Engineer: The target is a peptidase A2 domain-containing protein from Bacteroidota, possibly just one domain of it: MITLPIYKHSYDMSGAHYFVNLSIDDHSVDFLIDTGATNTVISMELAKQLESFSQCINLNENPIITFSDTINEVAIVPIKNFLIGDKLLNNILVVATNFSFIKNQSSLENFKSFDAVLGIDLLSLFNAKIDFKNNMISFYLPSKRFLKKYYNELLENIKKTN

The starting binder is a nanobody, numbered sequentially rather than by an antibody scheme: QVQLVESGGGSVQAGGSLRLSCAASGTTLRTMNFGWFRQAPGKEREGVAALLGLSGNTYYADSVKGRFTVSLDNAKNTVYLQMNSLKPEDTALYYCAAVVFLLGSPLSPKSYNYWGQGTQVTVSA

This is the structural model for those sequences.
């Protein structure tokens, strides 16, 4: 079990966002915790700064639900060094795409932009528990052997569709 | 290679029930996201239900909500669509579909890469 603080950012009109700080390829990144997001996603701008980006798998799949007309560039990035607290995980797959939705929301007063979303895929895979009373998130990580098998299968299925 | 094979279609009277099965091979269910689609003659293929293989989250078209239930059995590597209170307008060819990363709408055919051959459901008045 790994327990990390979560950080609340309150808005005048829209409630609040909660963030957890994680490290990917030695970059400290605030991930928006979003149980409504199907995928864990990082901005393409952030992705291109990561060493892991050299191993990305480009998915130029087009936009069925996009924020207006903006999804032209999608990649799967196998993050080499995904750090959660003191636990280092290897080859965790995340989606990289353009965060134009955030630019559209930036017209709202006091909106905090972000470059990463921790979605239901990783929240489920890591067996997350969110404690809003104490502002903490706990992770119950699968074994490294399980994760390696799981992501190797994902990679095989992605490459077959490309 | 990922393959999907539907079964369980047939004829039933209105108000009846059927359970469709989608047997997956070449993958485990937890690495995929699944959709059920249907196509009536002369109409476009439409989304019915979807299930995220890892989280178990489900989605339903408004026309079937409360009547249809999507589920999975990891041991049998099979996704199910339980259809209750069937109506003549549910008559269609039903397809199972899958994708690794669900990037668009769960109920859009364009979100999915792998498709089964379909199984016919006919509901008589």

Where does it sit?

Analyst: The binder's CDR1 loop lies against a target helix bearing Y150, E153, L154 and N157. CDR2 meets target T38, I120, D121 and L125, while CDR3 reaches target N39 and the hydrophobic I76, L93, V95 and I158. These structures, like every gain or loss in binding, are computed predictions that no measurement has confirmed.

Engineer: What does N113H do in CDR3, where the asparagine rests against target T161?

Analyst: The mutant ranks lower, so the starting sequence remains the working design. Histidine still touches T161, but in CDR1, binder T27 and T28 lose contacts with target E153 as binder R30 forms a salt bridge to it. The local contacts don't explain the decline.

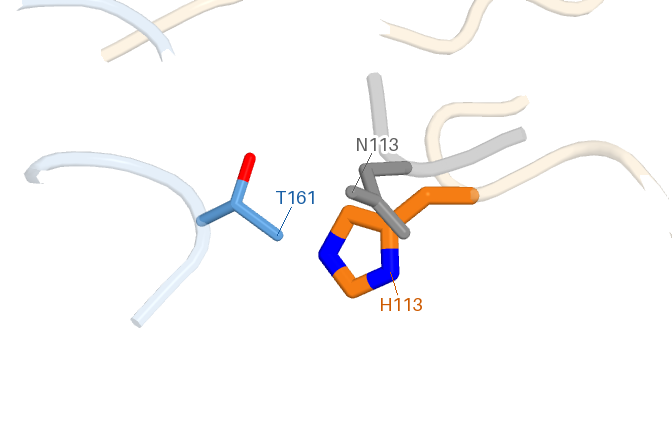
N113H beside target T161, with the old side chain gray, the new one orange and target residues blue. Only one of the repeated predictions is pictured each time, with dashes for its possible hydrogen bonds; the text follows the consensus of the predictions, so the two can differ.

Engineer: Binder T31 touches target Y150, E153 and L154, hydrogen-bonding to E153, and binder V100 touches target L154, N157 and I158. What about T31Y with V100W?

Analyst: Predicted binding is greatly reduced, and both are dropped. The nanobody no longer has a reliable placement. Two large rings may overcrowd the helix face, though either could be responsible.

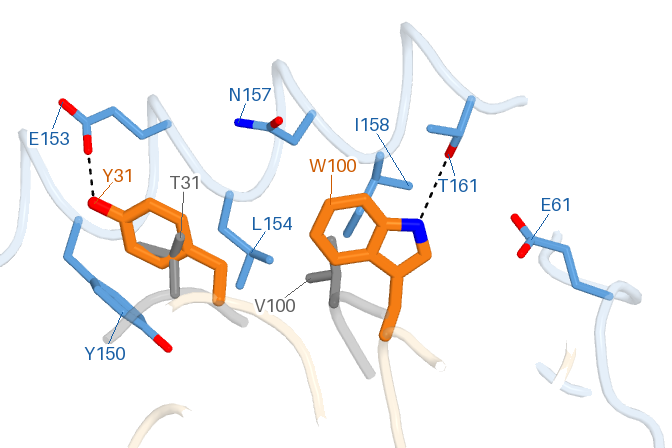
T31Y and V100W with target E61, Y150, E153, L154, N157, I158 and T161.

Engineer: Suppose that valine gets V100T instead, alongside N57T in CDR2, where the asparagine only grazes target I120.

Analyst: The predicted effect is positive, and both enter the working design. Binder T57 still grazes I120, while T100 keeps only target N157 from valine's contacts. Threonine is about valine's size, and its hydroxyl may suit that polar neighbor, but the credit can't be divided between the replacements.

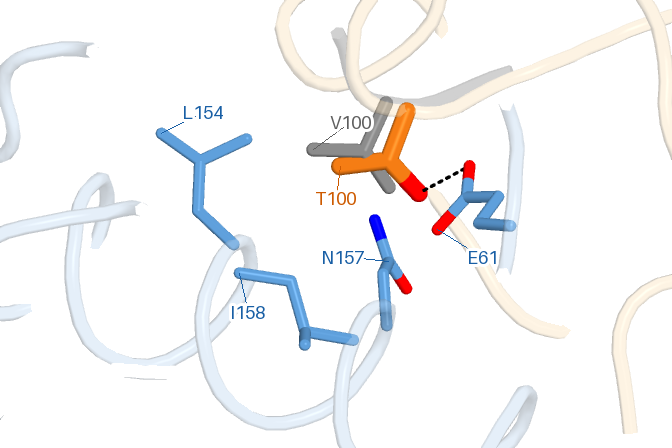
V100T with target E61, L154, N157 and I158.

Engineer: In CDR1, T27 hydrogen-bonds to target N157. How does T27H fare?

Analyst: It is predicted to be highly damaging, so threonine stays. No dependable bound arrangement emerges. Perhaps the bulkier imidazole cannot make the bond from where the small hydroxyl sits.

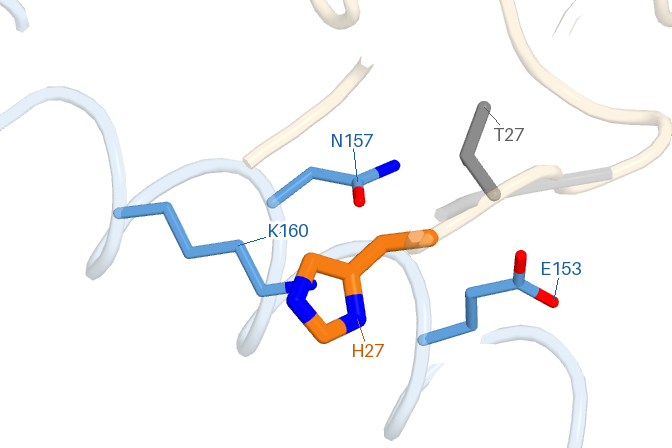
T27H laid onto the earlier design's pose, with target E153, N157 and K160.

Engineer: Binder N113 now only brushes target N62 and T161. What does N113H do in this background?

Analyst: The modelled interaction gets stronger, and H113 is kept. It lies against target E61 and hydrogen-bonds to its backbone, while binder T100 and F101 gain contact with target L154. The same replacement ranks lower without T57 and T100, so those probably change what the histidine can reach.

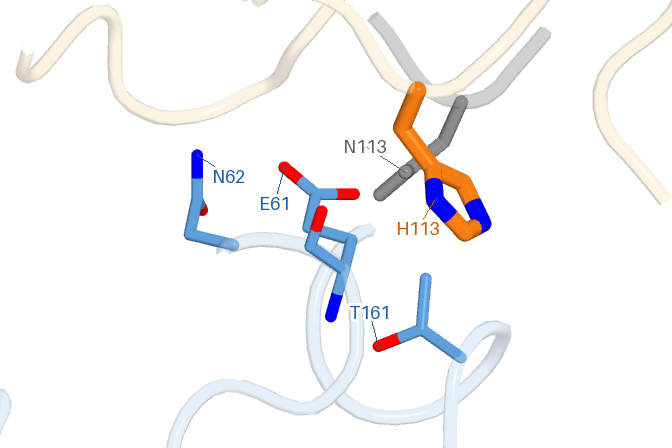
N113H with target E61, N62 and T161.

Engineer: Binder R30 touches target Y150 and pairs with E153, close to the like-charged K149. What if R30S is combined with H113N, replacing the histidine at target E61?

Analyst: Predicted binding is reduced, and neither is adopted. Binder S30 only skims Y150, and N113 returns to target T161. Binder T27 and T28 regain contacts with E153, but V99 and T100 lose some with E61. Losing the salt bridge, the E61 contacts or both could account for it.

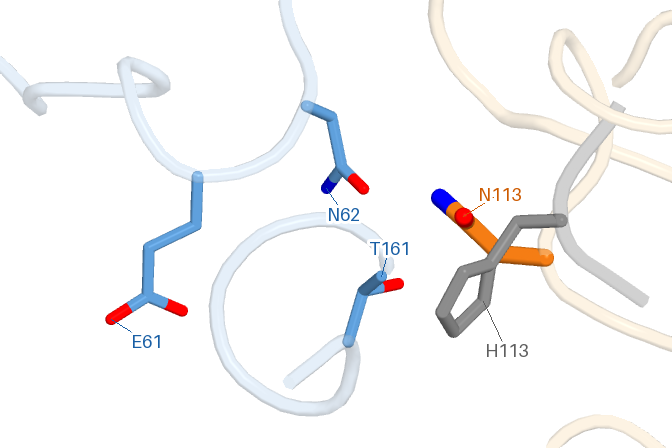
H113N with target E61, N62 and T161.

Engineer: L54 in CDR2 nestles against target D121, L125 and Y150. And L54F?

Analyst: It ranks far lower, so leucine remains. The ring keeps L125 and Y150 and trades D121 for target S124 and F146, while binder V99 and T100 lose contacts with target E61. The extra bulk may shift the nanobody at a cost elsewhere.

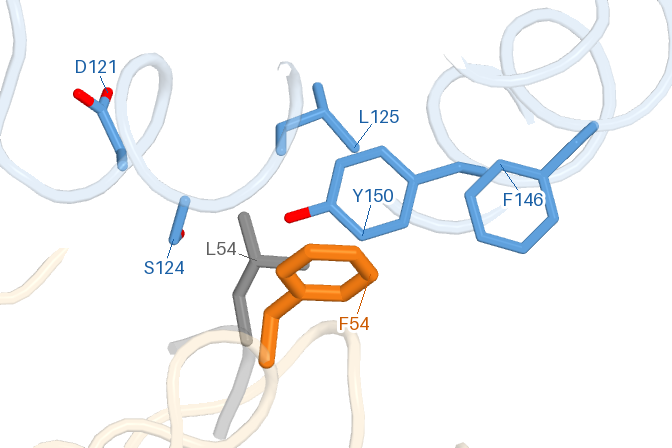
L54F with target D121, S124, L125, F146 and Y150.

Engineer: In CDR3, L103 contacts target I65, V74 and V95, and binder Y114 contacts target T161. What comes of L103N plus Y114A?

Analyst: The predicted effect is strongly negative, and the pair is discarded. The complex is too uncertain to read contacts from. A polar amide plausibly suits that hydrophobic patch poorly, although removing the tyrosine ring may contribute.

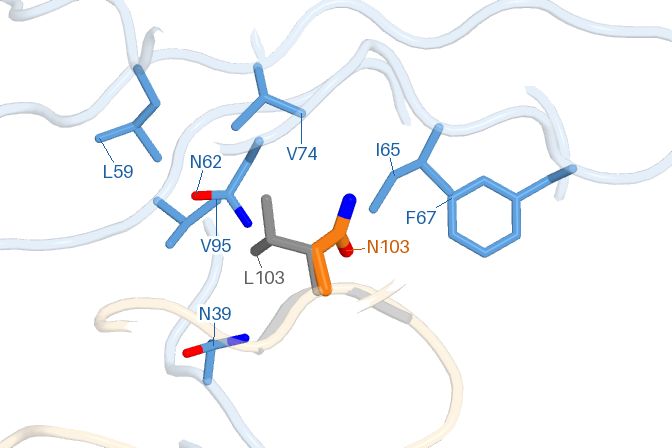
L103N laid onto the earlier design's pose, with target N39, L59, N62, I65, F67, V74 and V95.

Engineer: Take L54A with T100G. The leucine meets target D121, L125 and Y150; the threonine hydrogen-bonds to target E61 and touches L154 and N157.

Analyst: The modelled interaction gets much weaker, leaving the working design as it is. There is no trustworthy placement. Both replacements remove contacting atoms, and glycine may also loosen CDR3, but their effects can't be separated.

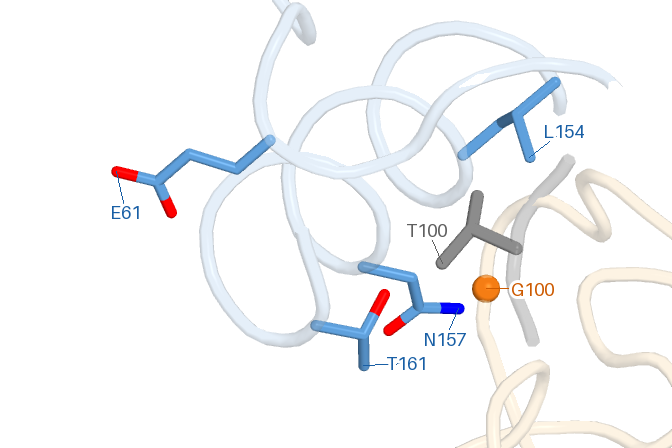
T100G with target E61, L154, N157 and T161.

Engineer: How about T100V at that same threonine, with L103I at the leucine facing target I65, V74 and V95?

Analyst: This mutant ranks far lower and is set aside. Its position on the target is unresolved. Valine lacks the hydroxyl that bonds to target E61, and isoleucine branches nearer the backbone than leucine. The starting design accommodates V100, which casts some suspicion on L103I, but the background differs.

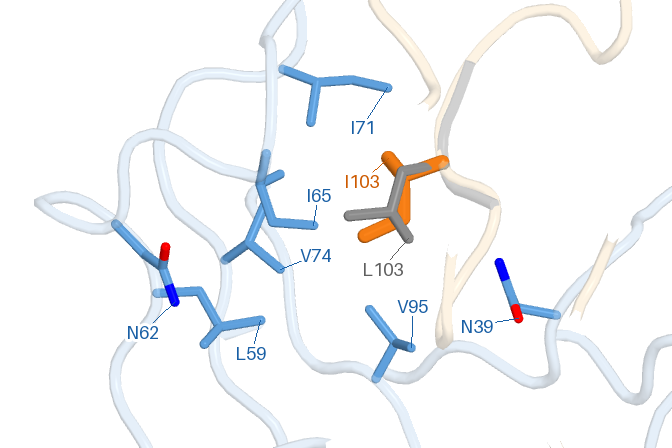
L103I with target N39, L59, N62, I65, I71, V74 and V95.

Engineer: Binder L52 touches target T38, and binder Y114 touches target T161. What happens with L52H and Y114W?

Analyst: Predicted binding is improved, and both join the working design. Binder H52 keeps T38 and adds target I120 and D121, while W114 has only glancing contact with target N157 and K160. Elsewhere, binder R30 reaches target F146, and binder T100 gains a hydrogen bond to N157 while losing its backbone bond to target E61. Histidine's polar ring may suit its mixed polar and hydrophobic patch, though tryptophan could share the credit.

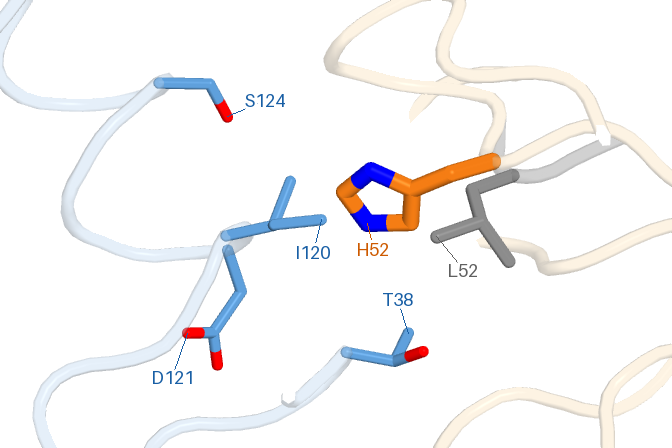
L52H with target T38, I120, D121 and S124.

Engineer: S108 in CDR3 has no lasting contact with the target. What does S108D do?

Analyst: Predicted binding is essentially unchanged, and serine is retained. Aspartate finds no steady partner either, which probably explains why the charge is tolerated.

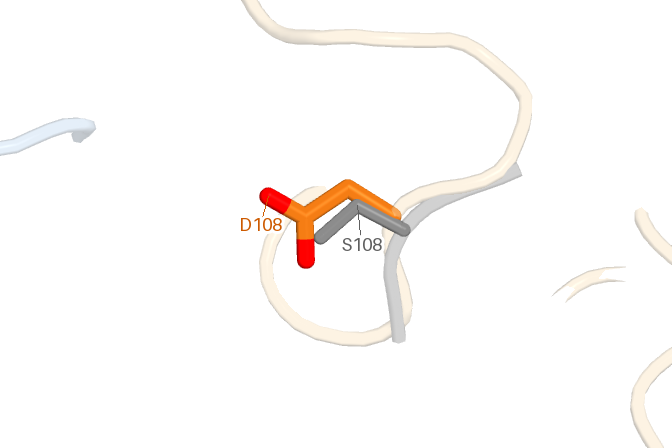
S108D, with no target residue near enough to draw.

Engineer: And H52S, at the histidine lying against target T38, I120 and D121?

Analyst: The modelled interaction weakens sharply, so H52 stays. Serine holds none of those contacts, and binder T100 loses its hydrogen bond to target N157. This single replacement suggests that position 52 needs enough bulk to reach the target.

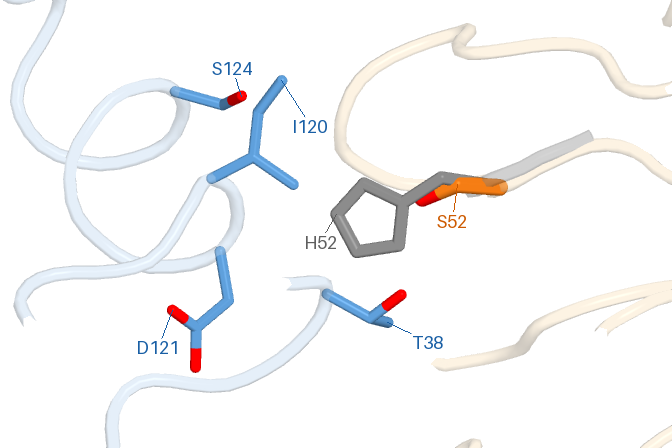
H52S with target T38, I120, D121 and S124.

Engineer: Binder G26 makes a backbone hydrogen bond to target K160. Binder L102 makes one to target N39 and touches T38. What of G26D with L102Y?

Analyst: The pair is predicted to be very damaging and isn't carried forward. Both positions keep those contacts, yet binder R30 loses its salt bridge to target E153, and binder T100 its bond to target N157. The added charge or the larger ring may disturb the fit along the helix.

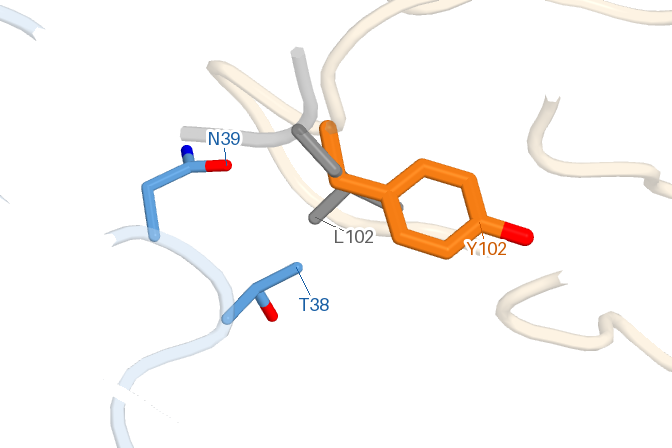
L102Y with target T38 and N39.

Engineer: What about G26N alone, at that glycine bonded to target K160?

Analyst: It is predicted to be tolerated, ranking about level, and the working design keeps glycine. Asparagine preserves the backbone bond and also leans on K160. There seems to be room for a side chain, without a clear benefit.

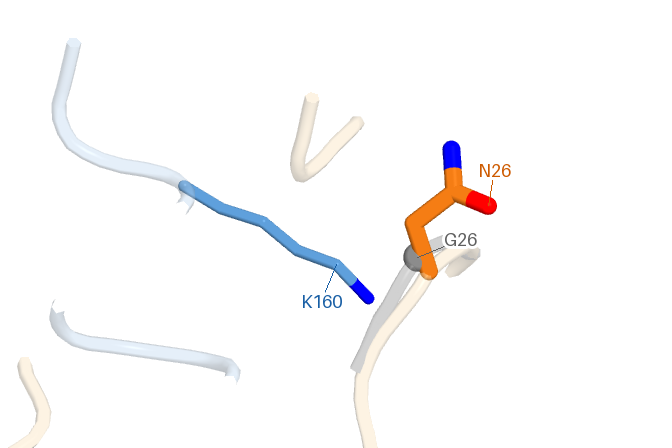
G26N with target K160.

Engineer: Y112 in CDR3 makes no persistent target contact. How does Y112N come out?

Analyst: Predicted binding falls steeply, so tyrosine is kept. Asparagine likewise has no steady contact, but binder R30 leaves target F146, and binder T100 loses its bond to target N157. Direct contacts don't explain this; the ring may support the shape of CDR3.

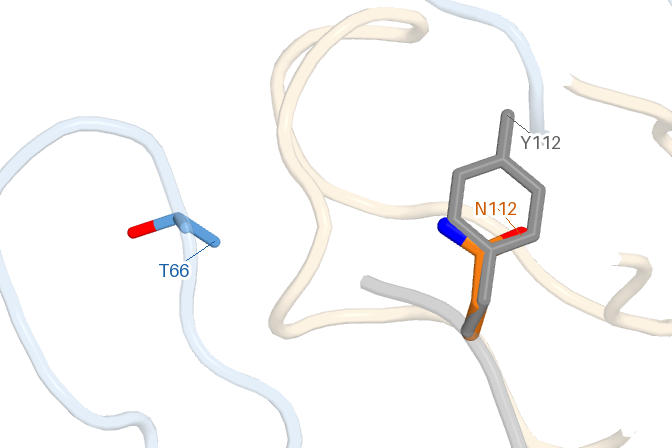
Y112N with target T66.

Engineer: Which design is best overall?

Analyst: The one carrying L52H, N57T, V100T, N113H and Y114W ranks far higher than the start and has a confidently predicted interface: QVQLVESGGGSVQAGGSLRLSCAASGTTLRTMNFGWFRQAPGKEREGVAALHGLSGTTYYADSVKGRFTVSLDNAKNTVYLQMNSLKPEDTALYYCAAVTFLLGSPLSPKSYHWWGQGTQVTVSA

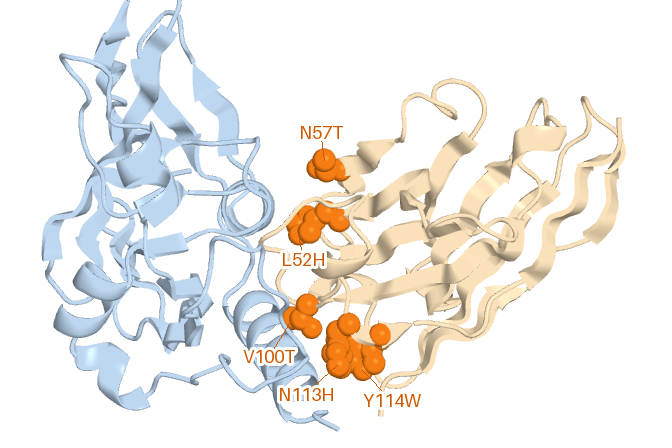
The whole final complex, with the target pale blue, the binder pale orange and side chains that differ from the start as orange spheres.

Engineer: So what does this target want from a binder?

Analyst: Along the target helix, the predictions favor small polar side chains: threonines at binder positions 27, 28, 31 and 100, bonding to target E153 or N157, with binder R30 supplying a salt bridge to E153. They favor hydrophobic CDR3 residues, with F101 and L103 covering target V74, I76, V95 and I158, and binder L102 beside target T38 and N39. In CDR2, they favor histidine at 52, spanning target T38, I120 and D121, and leucine at 54, against target L125 and Y150. Binder Y112 appears worth preserving despite lacking steady contact, while the benefit of H113 depends on the background.

They argue against histidine at binder position 27, serine at 52, phenylalanine at 54 and asparagine at 112. Large rings at 31, 100 or 102, trimming 54 or 100, and replacing L103 also look risky, though that evidence comes only from paired replacements.